The target was a Pseudomonas protein containing an antitoxin Xre-like helix-turn-helix domain, and the sequence used may cover just one domain of it.

Target sequence: MATLATVRPARDLSKEQGVTGLRAALNILDKWQASSEQACRILRISRSTYTRARQRDPAWSVGLDTDQLQRISMVLNIHAALRLLFDNPDNVYGFPAMANHNAFFNGRAPLEIMAQGDMISLYETYRRIDALRGAQW

The starting design was a minibinder of 75 residues: MKKEISKEQAQEAIDYLKLLKSLGLLEFLDLEKVIKELQEIVKKPGKDSEKEVKDFLKKNGLKEEAEIFLGSDDQ

Co-folded model of the target and the binder:
């Protein structure tokens, strides 16, 4: 890079990556113990889309808009950040469901904040988890 | 238990790793090399190929990713 250190935020999925990304994000959310309602709010998908994606029909496809693709990207990025933060998969999949007393989470589980449904809540959760890697012990 | 990986599962695994690479995730792993080797493994899947793919991915630091697209064992 010819510039000062470039921050590498979450990159966007292409439309061709949509089904792959959606199914991966749903599997991650399931391992985080998100309810179907929470998963649909986080990704802004309909219950029908949620159900069809999980049936894993190879002929099924879905058109996702830019916002939905960005939400999927955020879930994948949060998972990747947790993978770097924790060696133990019990923590990778437990951390988002556990009450967290860090000032930002303030006793709420990260998953609860993500499930508020707005993009800012999802993005701020990503930022705070990613920042934990930089403030590592 | 022996289980042959289906063409659909193999392609989903490859597609997911390509997705991670395109997003710049897990850059500490040589995802290009892992993808190429995985493609070779799945060209002629044997009767225990699901385990072979899971073991290959685990050896390469991708156990969690394997569980995402191949699922956890049913026990």
């Amino acid at each position: 890079m010819a510039t000062l250190a470039t921050v590498r935020p979450a990159r966007d999925l292409s439309k061709e990556q949509g089904v792959t990304g959606l199914r991966a994000a749903l599997n991650i959310l399931d391992k985080w113990q998100a309810s179907s309602e929470q998963a649909c709010r986080i990704l802004r998908i309909s219950r029908s889309t949620y159900t069809r994606a999980r049936q894993r029909d190879p002929a099924w496809s879905v058109g996702l808009d830019t916002d939905q693709l960005q939400r999927i990207s955020m879930v994948l990025n949060i998972h990747a950040a947790l993978r770097l933060l924790f060696d133990n998969p019990d923590n990778v999949y437990g951390f988002p469901a556990m009450a967290n007393h860090n000032a930002f989470f303030n006793g709420r589980a990260p998953l609860e904040i993500m499930a508020q449904g707005d993009m800012i809540s999802l993005y701020e959760t990503y930022r705070r988890i990613d920042a934990l890697r930089g403030a590592q012990w | 238990m022996k289980k042959e990986i289906s063409k659909e599962q193999a392609q989903e695994a490859i597609d997911y790793l390509k997705l991670l690479k395109s997003l710049g995730l897990l850059e500490f792993l040589d995802l290009e090399k892992v993808i190429k080797e995985l493609q070779e493994i799945v060209k002629k899947p044997g009767k225990d190929s699901e385990k072979e793919v899971k073991d290959f991915l685990k050896k390469n630091g991708l156990k969690e990713e394997a569980e995402i697209f191949l699922g956890s064992d049913d026990q």

The site lay mostly on target helices. One stretch ran from Glu16 to Lys31 and included Thr20, Arg23, Ala24 and Asn27. Another offered Ser73, Leu76, Asn77, Ala80, Arg83 and Leu84, with Tyr93 farther along and a loop carrying Leu13 at the edge. The binder met this surface with its first helix, its fourth helix and nearby loops.

Nothing was measured in a lab: the structures and the effect of every swap were computed. Each variant was made from the best design so far, called the reference, and compared with it. All swaps were in the binder.

## Variant 1: L23W

Leu23, in the binder's first helix, rested against target Arg11 and Leu13. Replacing it with tryptophan was expected to hurt. The indole kept target Leu13 and reached Ser73 and Leu76, but binder Leu19 lost target Leu76, and the hydrogen bonds from binder Ser22 and Glu64 disappeared. Glu64 gained a salt bridge to target Arg83. The larger ring may have displaced its neighbours, and the starting design remained the reference.

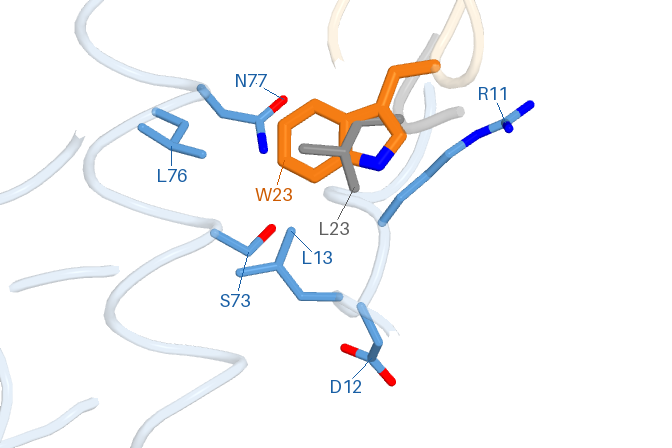
L23W near target Arg11, Leu13, Ser73 and Leu76, with the old side chain gray, the new one orange and target residues blue. The close-ups each come from a single predicted structure, whose polar contacts are dashed; the discussion ignores those that don't recur across predictions.

## Variant 2: E12F

Binder Glu12, also in the first helix, formed salt bridges with target Arg23 and Arg56. With phenylalanine there, predicted affinity was higher. The ring lay across target Thr20, Arg23 and Ala24, while binder Glu8 took over the salt bridge to Arg23. Arginine has a hydrocarbon stem as well as a charged tip, and covering that stem and its small neighbours was probably worth more than the exposed ion pairs. E12F was carried forward.

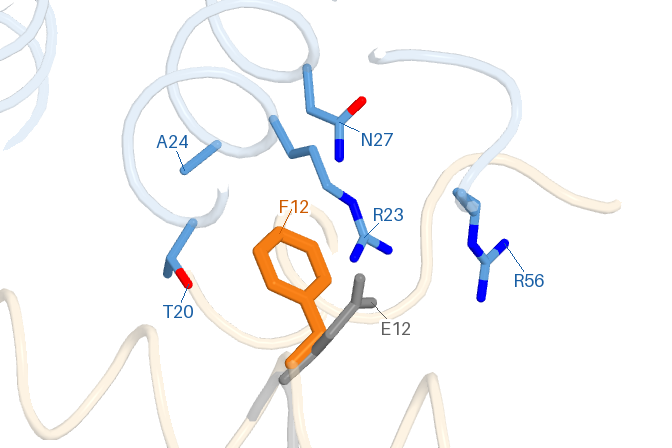
E12F beside target Thr20, Arg23, Ala24 and Arg56.

## Variant 3: D15G/L23V/L25N

Binder Asp15 touched target Thr20, and Leu23 now touched target Arg11, Leu13 and Leu76. Leu25, in a binder loop, sat against target Leu76, Asn77 and Ala80. Predicted affinity fell sharply with the triple swap, and the binder could not be placed reliably. Glycine tends to weaken helices, and the other swaps removed nonpolar surface, but their effects could not be separated.

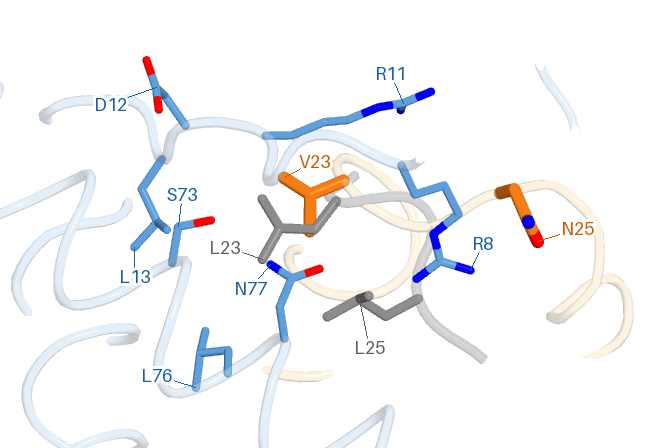
L23V/L25N laid onto the earlier design's pose, near target Leu13, Leu76 and Asn77.

## Variant 4: L23W

Tryptophan was tried again, this time with Phe12 present, in place of the leucine that touched target Arg11, Leu13 and Leu76. The swap was expected to hurt here too. Trp23 kept those partners and added target Ala10 and Ser73, yet binder Leu19 lost target Thr20. As before, a wider reach seemed to come at a neighbour's expense, and Leu23 stayed.

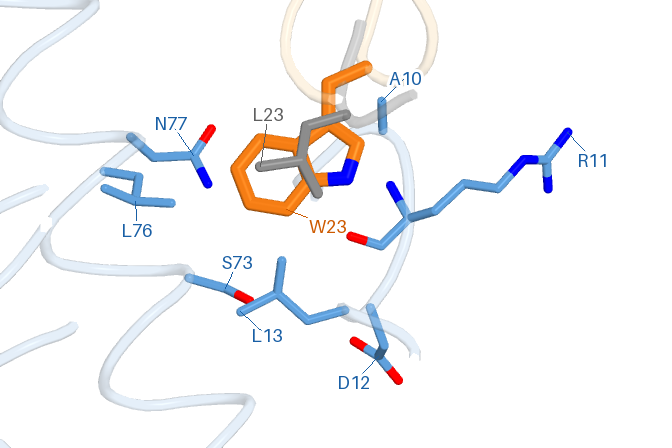
L23W among target Ala10, Arg11, Leu13, Ser73 and Leu76.

## Variant 5: F12K

Lysine replaced the binder ring that covered target Thr20, Arg23 and Ala24. Predicted affinity was much lower. Lys12 brought a positive charge close to target Arg56, binder Glu8 lost its salt bridge, and binder Asp15 left target Thr20. Repulsion probably compounded the loss of the ring's packing.

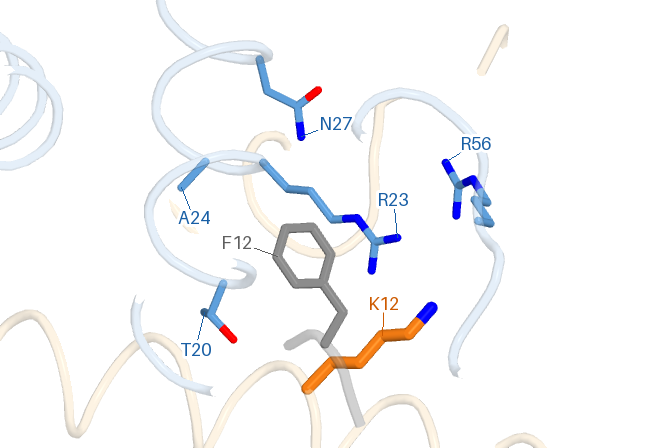
F12K near target Thr20, Arg23, Ala24 and Arg56.

## Variant 6: Y16E/L25T/E67D

Binder Tyr16 lay against target Ala24 and Leu76, and Leu25 against target Leu76, Asn77 and Ala80. Glu67, in the binder's fourth helix, paired with target Lys31. Together the swaps were expected to hurt badly, and no dependable binding arrangement emerged. Putting charged and polar groups around target Leu76 was a plausible cause, though no swap was tested alone.

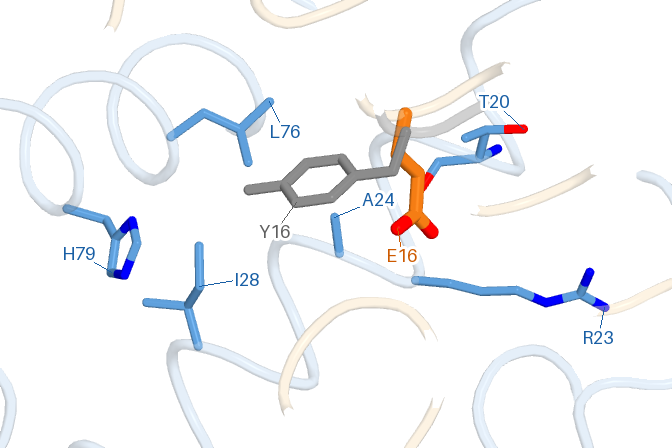
Y16E with target Thr20, Ala24, Ile28, Leu76 and His79.

## Variant 7: D15N

Binder Asp15, which leaned on target Thr20, became its uncharged counterpart, asparagine. Predicted affinity was essentially unchanged. Asn15 kept Thr20 and made a hydrogen bond to target Glu16, while binder Leu23 lost target Arg11. An exposed hydrogen bond often gains little because water makes a similar one, which may have applied here. The reference kept Asp15.

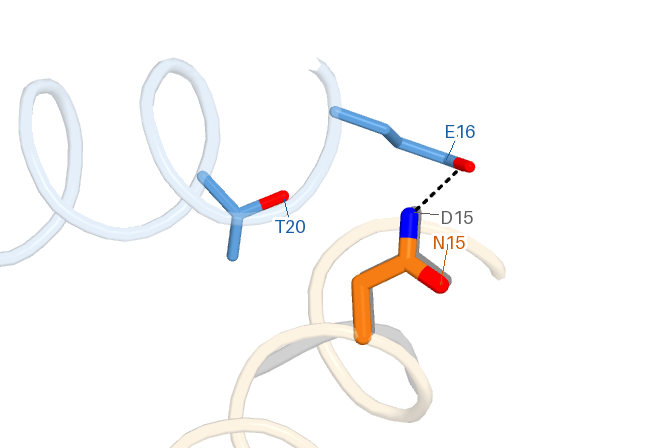
D15N next to target Glu16 and Thr20.

## Variant 8: L26D

Leu26, in a binder loop, only grazed target Ala80 and Arg83. Aspartate in its place gave far lower predicted affinity. Asp26 found no lasting partner and contacts shifted widely. Binder Glu8 lost its salt bridge and Glu64 its hydrogen bond, although binder Glu27 picked up target Arg133. The leucine's slight contact hardly explained so large an effect, so it may also have supported the loop's shape.

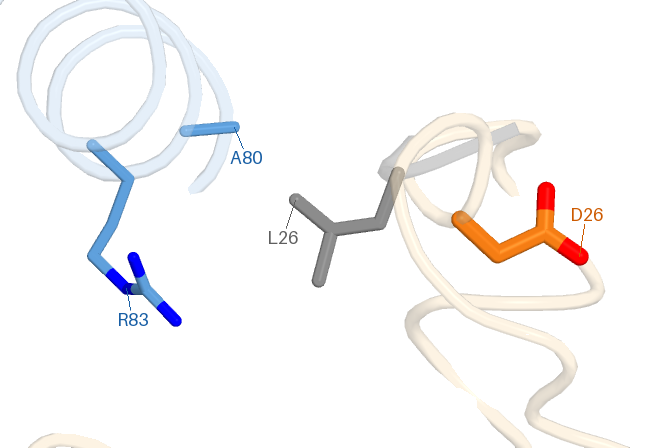
L26D near target Ala80 and Arg83.

## Variant 9: E8K/Q9Y/L25S

Binder Glu8 paired with target Arg23 and touched Arg56, Gln9 had no regular partner, and Leu25 sat on target Leu76, Asn77 and Ala80. This combination was expected to hurt severely, and it left the binder's placement uncertain. A lysine facing arginines could have been responsible, as could a small polar serine on a largely nonpolar patch.

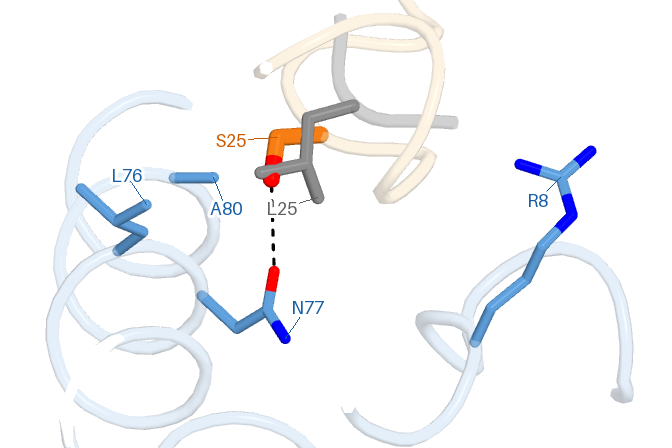
L25S with target Arg8, Leu76, Asn77 and Ala80.

## Variant 10: D15N/L23W/L25I

These swaps replaced binder Asp15 on target Thr20, Leu23 on target Arg11, Leu13 and Leu76, and Leu25 on target Leu76, Asn77 and Ala80. Predicted affinity rose, and the variant became the reference.

Asn15 bonded to target Glu16, Trp23 met target Leu13, Ile72, Ser73 and Leu76, and Ile25 held target Leu76 and Asn77. Binder Leu26 settled onto target Ala80 and Leu84, and Glu64 packed against target Tyr93. In exchange, binder Glu8 lost its salt bridge and Leu19 lost target Gln17 and Thr20.

On their own, D15N had been neutral and L23W unfavourable. The differently branched isoleucine may have let the tryptophan and the loop fit together, but L25I was never tried alone, so the credit belonged to the set.

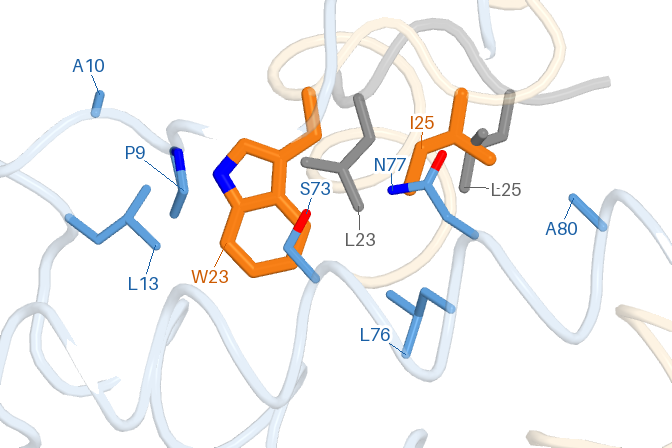
L23W/L25I against target Leu13, Ser73, Leu76, Asn77 and Ala80.

## Variant 11: E67Y

By this point binder Glu67 only brushed target Lys31. A tyrosine there lowered predicted affinity. Tyr67 made equally slight contact with Lys31, so the ring found nothing substantial to cover. The contacts did not explain the drop.

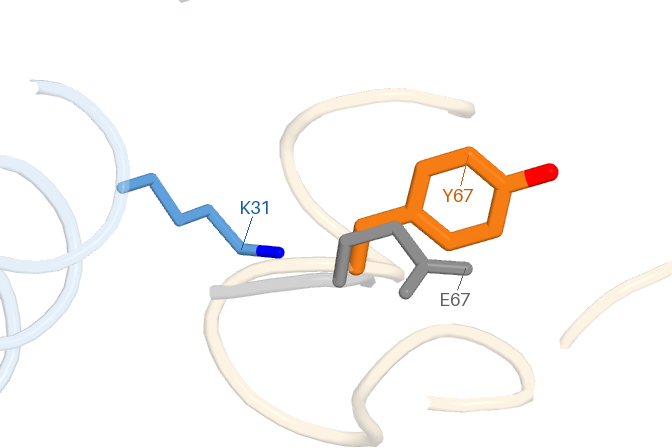
E67Y near target Lys31.

## Variant 12: E27L

Glu27, in a binder loop, had no consistent contact with the target in the reference. Changing it to leucine was expected to hurt. Leu27 found no partner either. Binder Glu65 gained packing against target Arg83, but binder Leu26 lost target Leu84, suggesting that the swap had disturbed the loop.

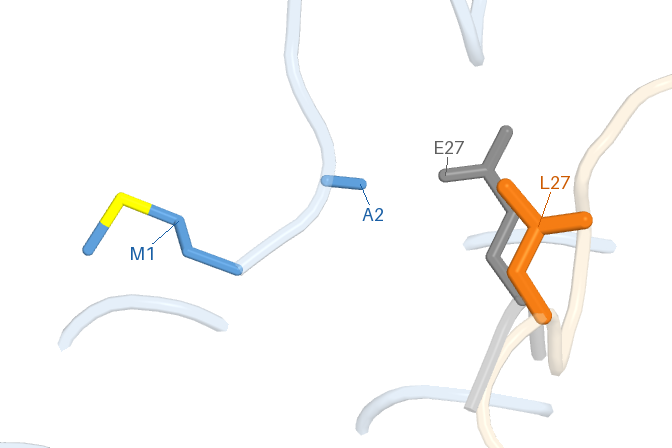
E27L with target Met1 and Ala2.

## Variant 13: E67Q

Glutamine replaced binder Glu67 and its faint contact with target Lys31. No appreciable change in affinity was predicted. Gln67 had no lasting target contact, so the negative charge appeared dispensable when the side chain stayed polar and similar in size. The reference kept Glu67.

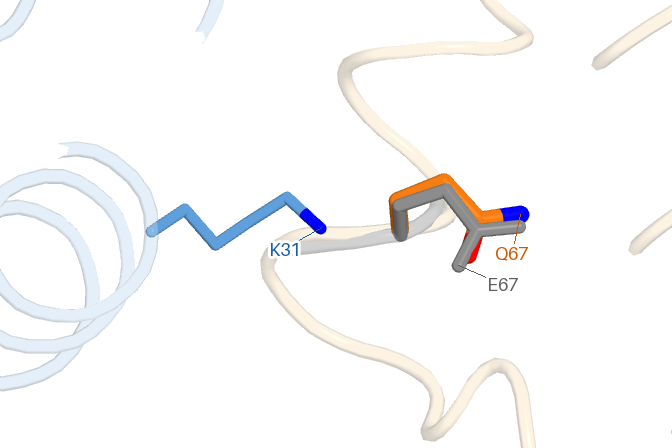
E67Q near target Lys31.

## Variant 14: F12V

Binder Phe12, lying over target Thr20, Arg23 and Ala24, was shortened to valine. Predicted affinity dropped steeply. Val12 scarcely reached Thr20, which binder Tyr16 now touched. Being nonpolar was apparently not enough: valine lacked the ring's breadth, and it is also a poor helix former.

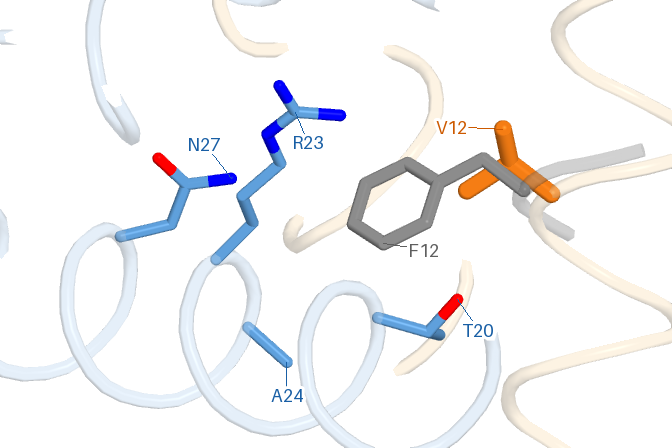
F12V beside target Thr20, Arg23, Ala24 and Asn27.

## Variant 15: I68W

Ile68, in the binder's fourth helix, nestled among target Ala24, Ile28, Lys31 and His79, with a backbone hydrogen bond to Asn27. Tryptophan was expected to hurt a great deal. Trp68 lay instead on target Arg23, Ala24 and Asn27, without that hydrogen bond. Binder Phe12 lost target Ala24, and Leu26 lost target Leu84. The indole was probably too large for the isoleucine's niche and intruded on the patch Phe12 used.

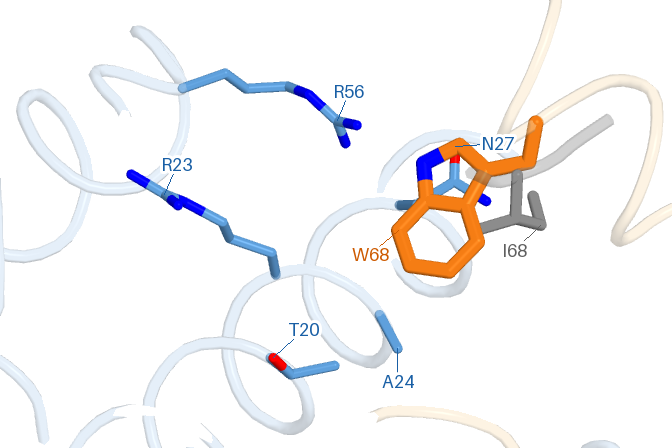
I68W near target Arg23, Ala24 and Asn27, with the old binder laid onto the new pose.

## Variant 16: E27W/F28M/E64D

Binder Glu27 had no regular partner, and Phe28 rested on target Leu84. Binder Glu64 lay along target Arg83, Pro89 and Tyr93, hydrogen bonding to the tyrosine. The three swaps left predicted affinity much lower. Neither Trp27 nor Met28 held the target. The shorter Asp64 formed a salt bridge with Arg83 but lost Pro89 and the hydrogen bond. Binder Leu19 and Leu26 also let go of target Leu13 and Leu84, respectively. Uncovering Leu84 may have mattered, though no single swap could be blamed.

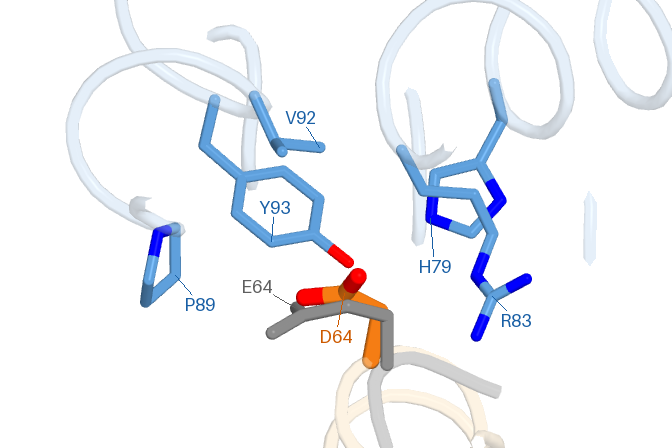
E64D with target His79, Arg83, Pro89 and Tyr93.

## Variant 17: F69M

Phe69, in the binder's fourth helix, made no sustained contact with the target in the reference. Methionine there was expected to help, and F69M was carried forward. Met69 did not engage the target either, but its neighbour Ile68 gained packing against target Asn27. A more flexible side chain may have let the helix settle, though the contacts offered little further explanation.

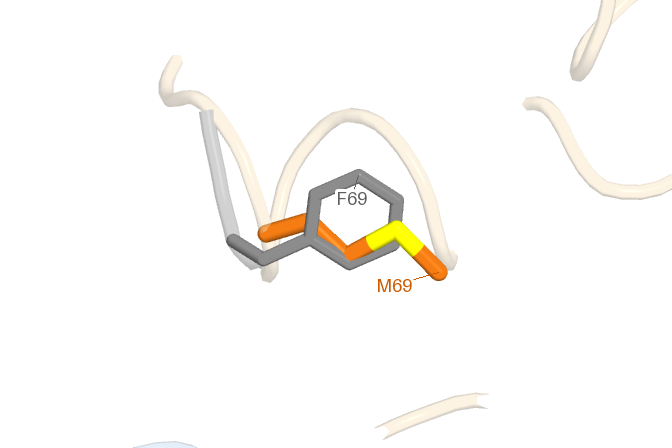
F69M, with no target residue close enough to be drawn.

## Variant 18: E8M/N15S/L19Y

Binder Glu8 skimmed target Pro58, Asn15 bonded to target Glu16 and touched Thr20, and Leu19 rested on target Leu13. With all three replaced, predicted affinity was far lower and no convincing complex formed. A bulky tyrosine at position 19 might have crowded the first helix off the target, but the other swaps could also have contributed.

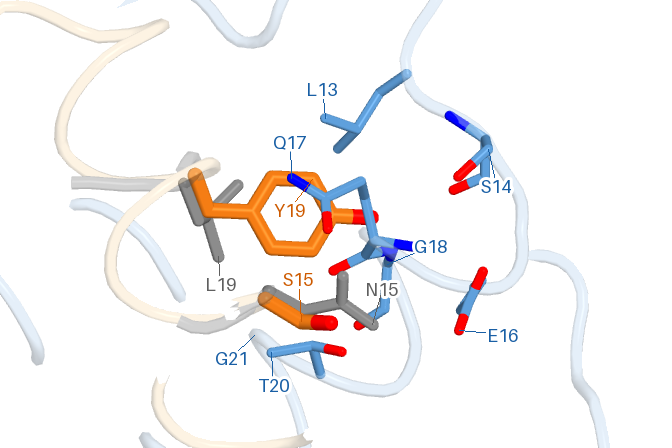
L19Y/N15S laid onto the earlier design's pose, near target Leu13, Glu16, Gln17 and Thr20.

## The final design

Variant 17 was the best overall, carrying E12F/D15N/L23W/L25I/F69M. Its interface was modelled with confidence, and its predicted affinity was far higher than that of the starting design.

Final sequence: MKKEISKEQAQFAINYLKLLKSWGILEFLDLEKVIKELQEIVKKPGKDSEKEVKDFLKKNGLKEEAEIMLGSDDQ

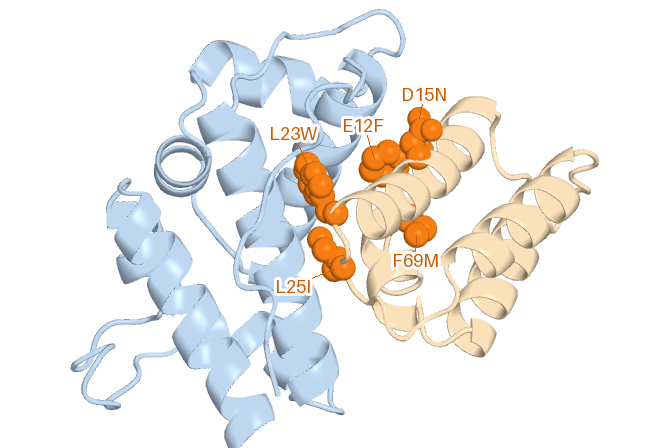
The final complex, with the target pale blue, the binder pale orange and the side chains that differ from the start as orange spheres.

## What this target wanted

The predictions favoured broad nonpolar coverage of the target's helices, with side chains sized to each patch. Over target Thr20, Arg23 and Ala24, binder position 12 did best with an aromatic ring, as phenylalanine outperformed glutamate, lysine and valine. Among target Ala24, Asn27, Ile28 and Lys31, position 68 preferred compact isoleucine to tryptophan. Beside it, methionine was favoured over phenylalanine at position 69, probably indirectly.

Binder Tyr16, Leu19, Trp23 and Ile25 covered the surface around target Leu13 and Leu76, while Leu26 and Phe28 extended that cover to Ala80 and Leu84. Tryptophan at position 23 was favoured only together with Asn15 and Ile25. Polar contacts completed the modelled interface, joining binder Asn15 to target Glu16, the Gly61 backbone and Glu65 to target Arg83, and Glu64 to target Tyr93.

The predictions argued against positive charge at position 12, aspartate at 26, and hydrophobic or aromatic replacements at 27 and 67, where the new side chains found little to cover. Small polar residues at position 25 also looked risky, though they appeared only alongside other swaps.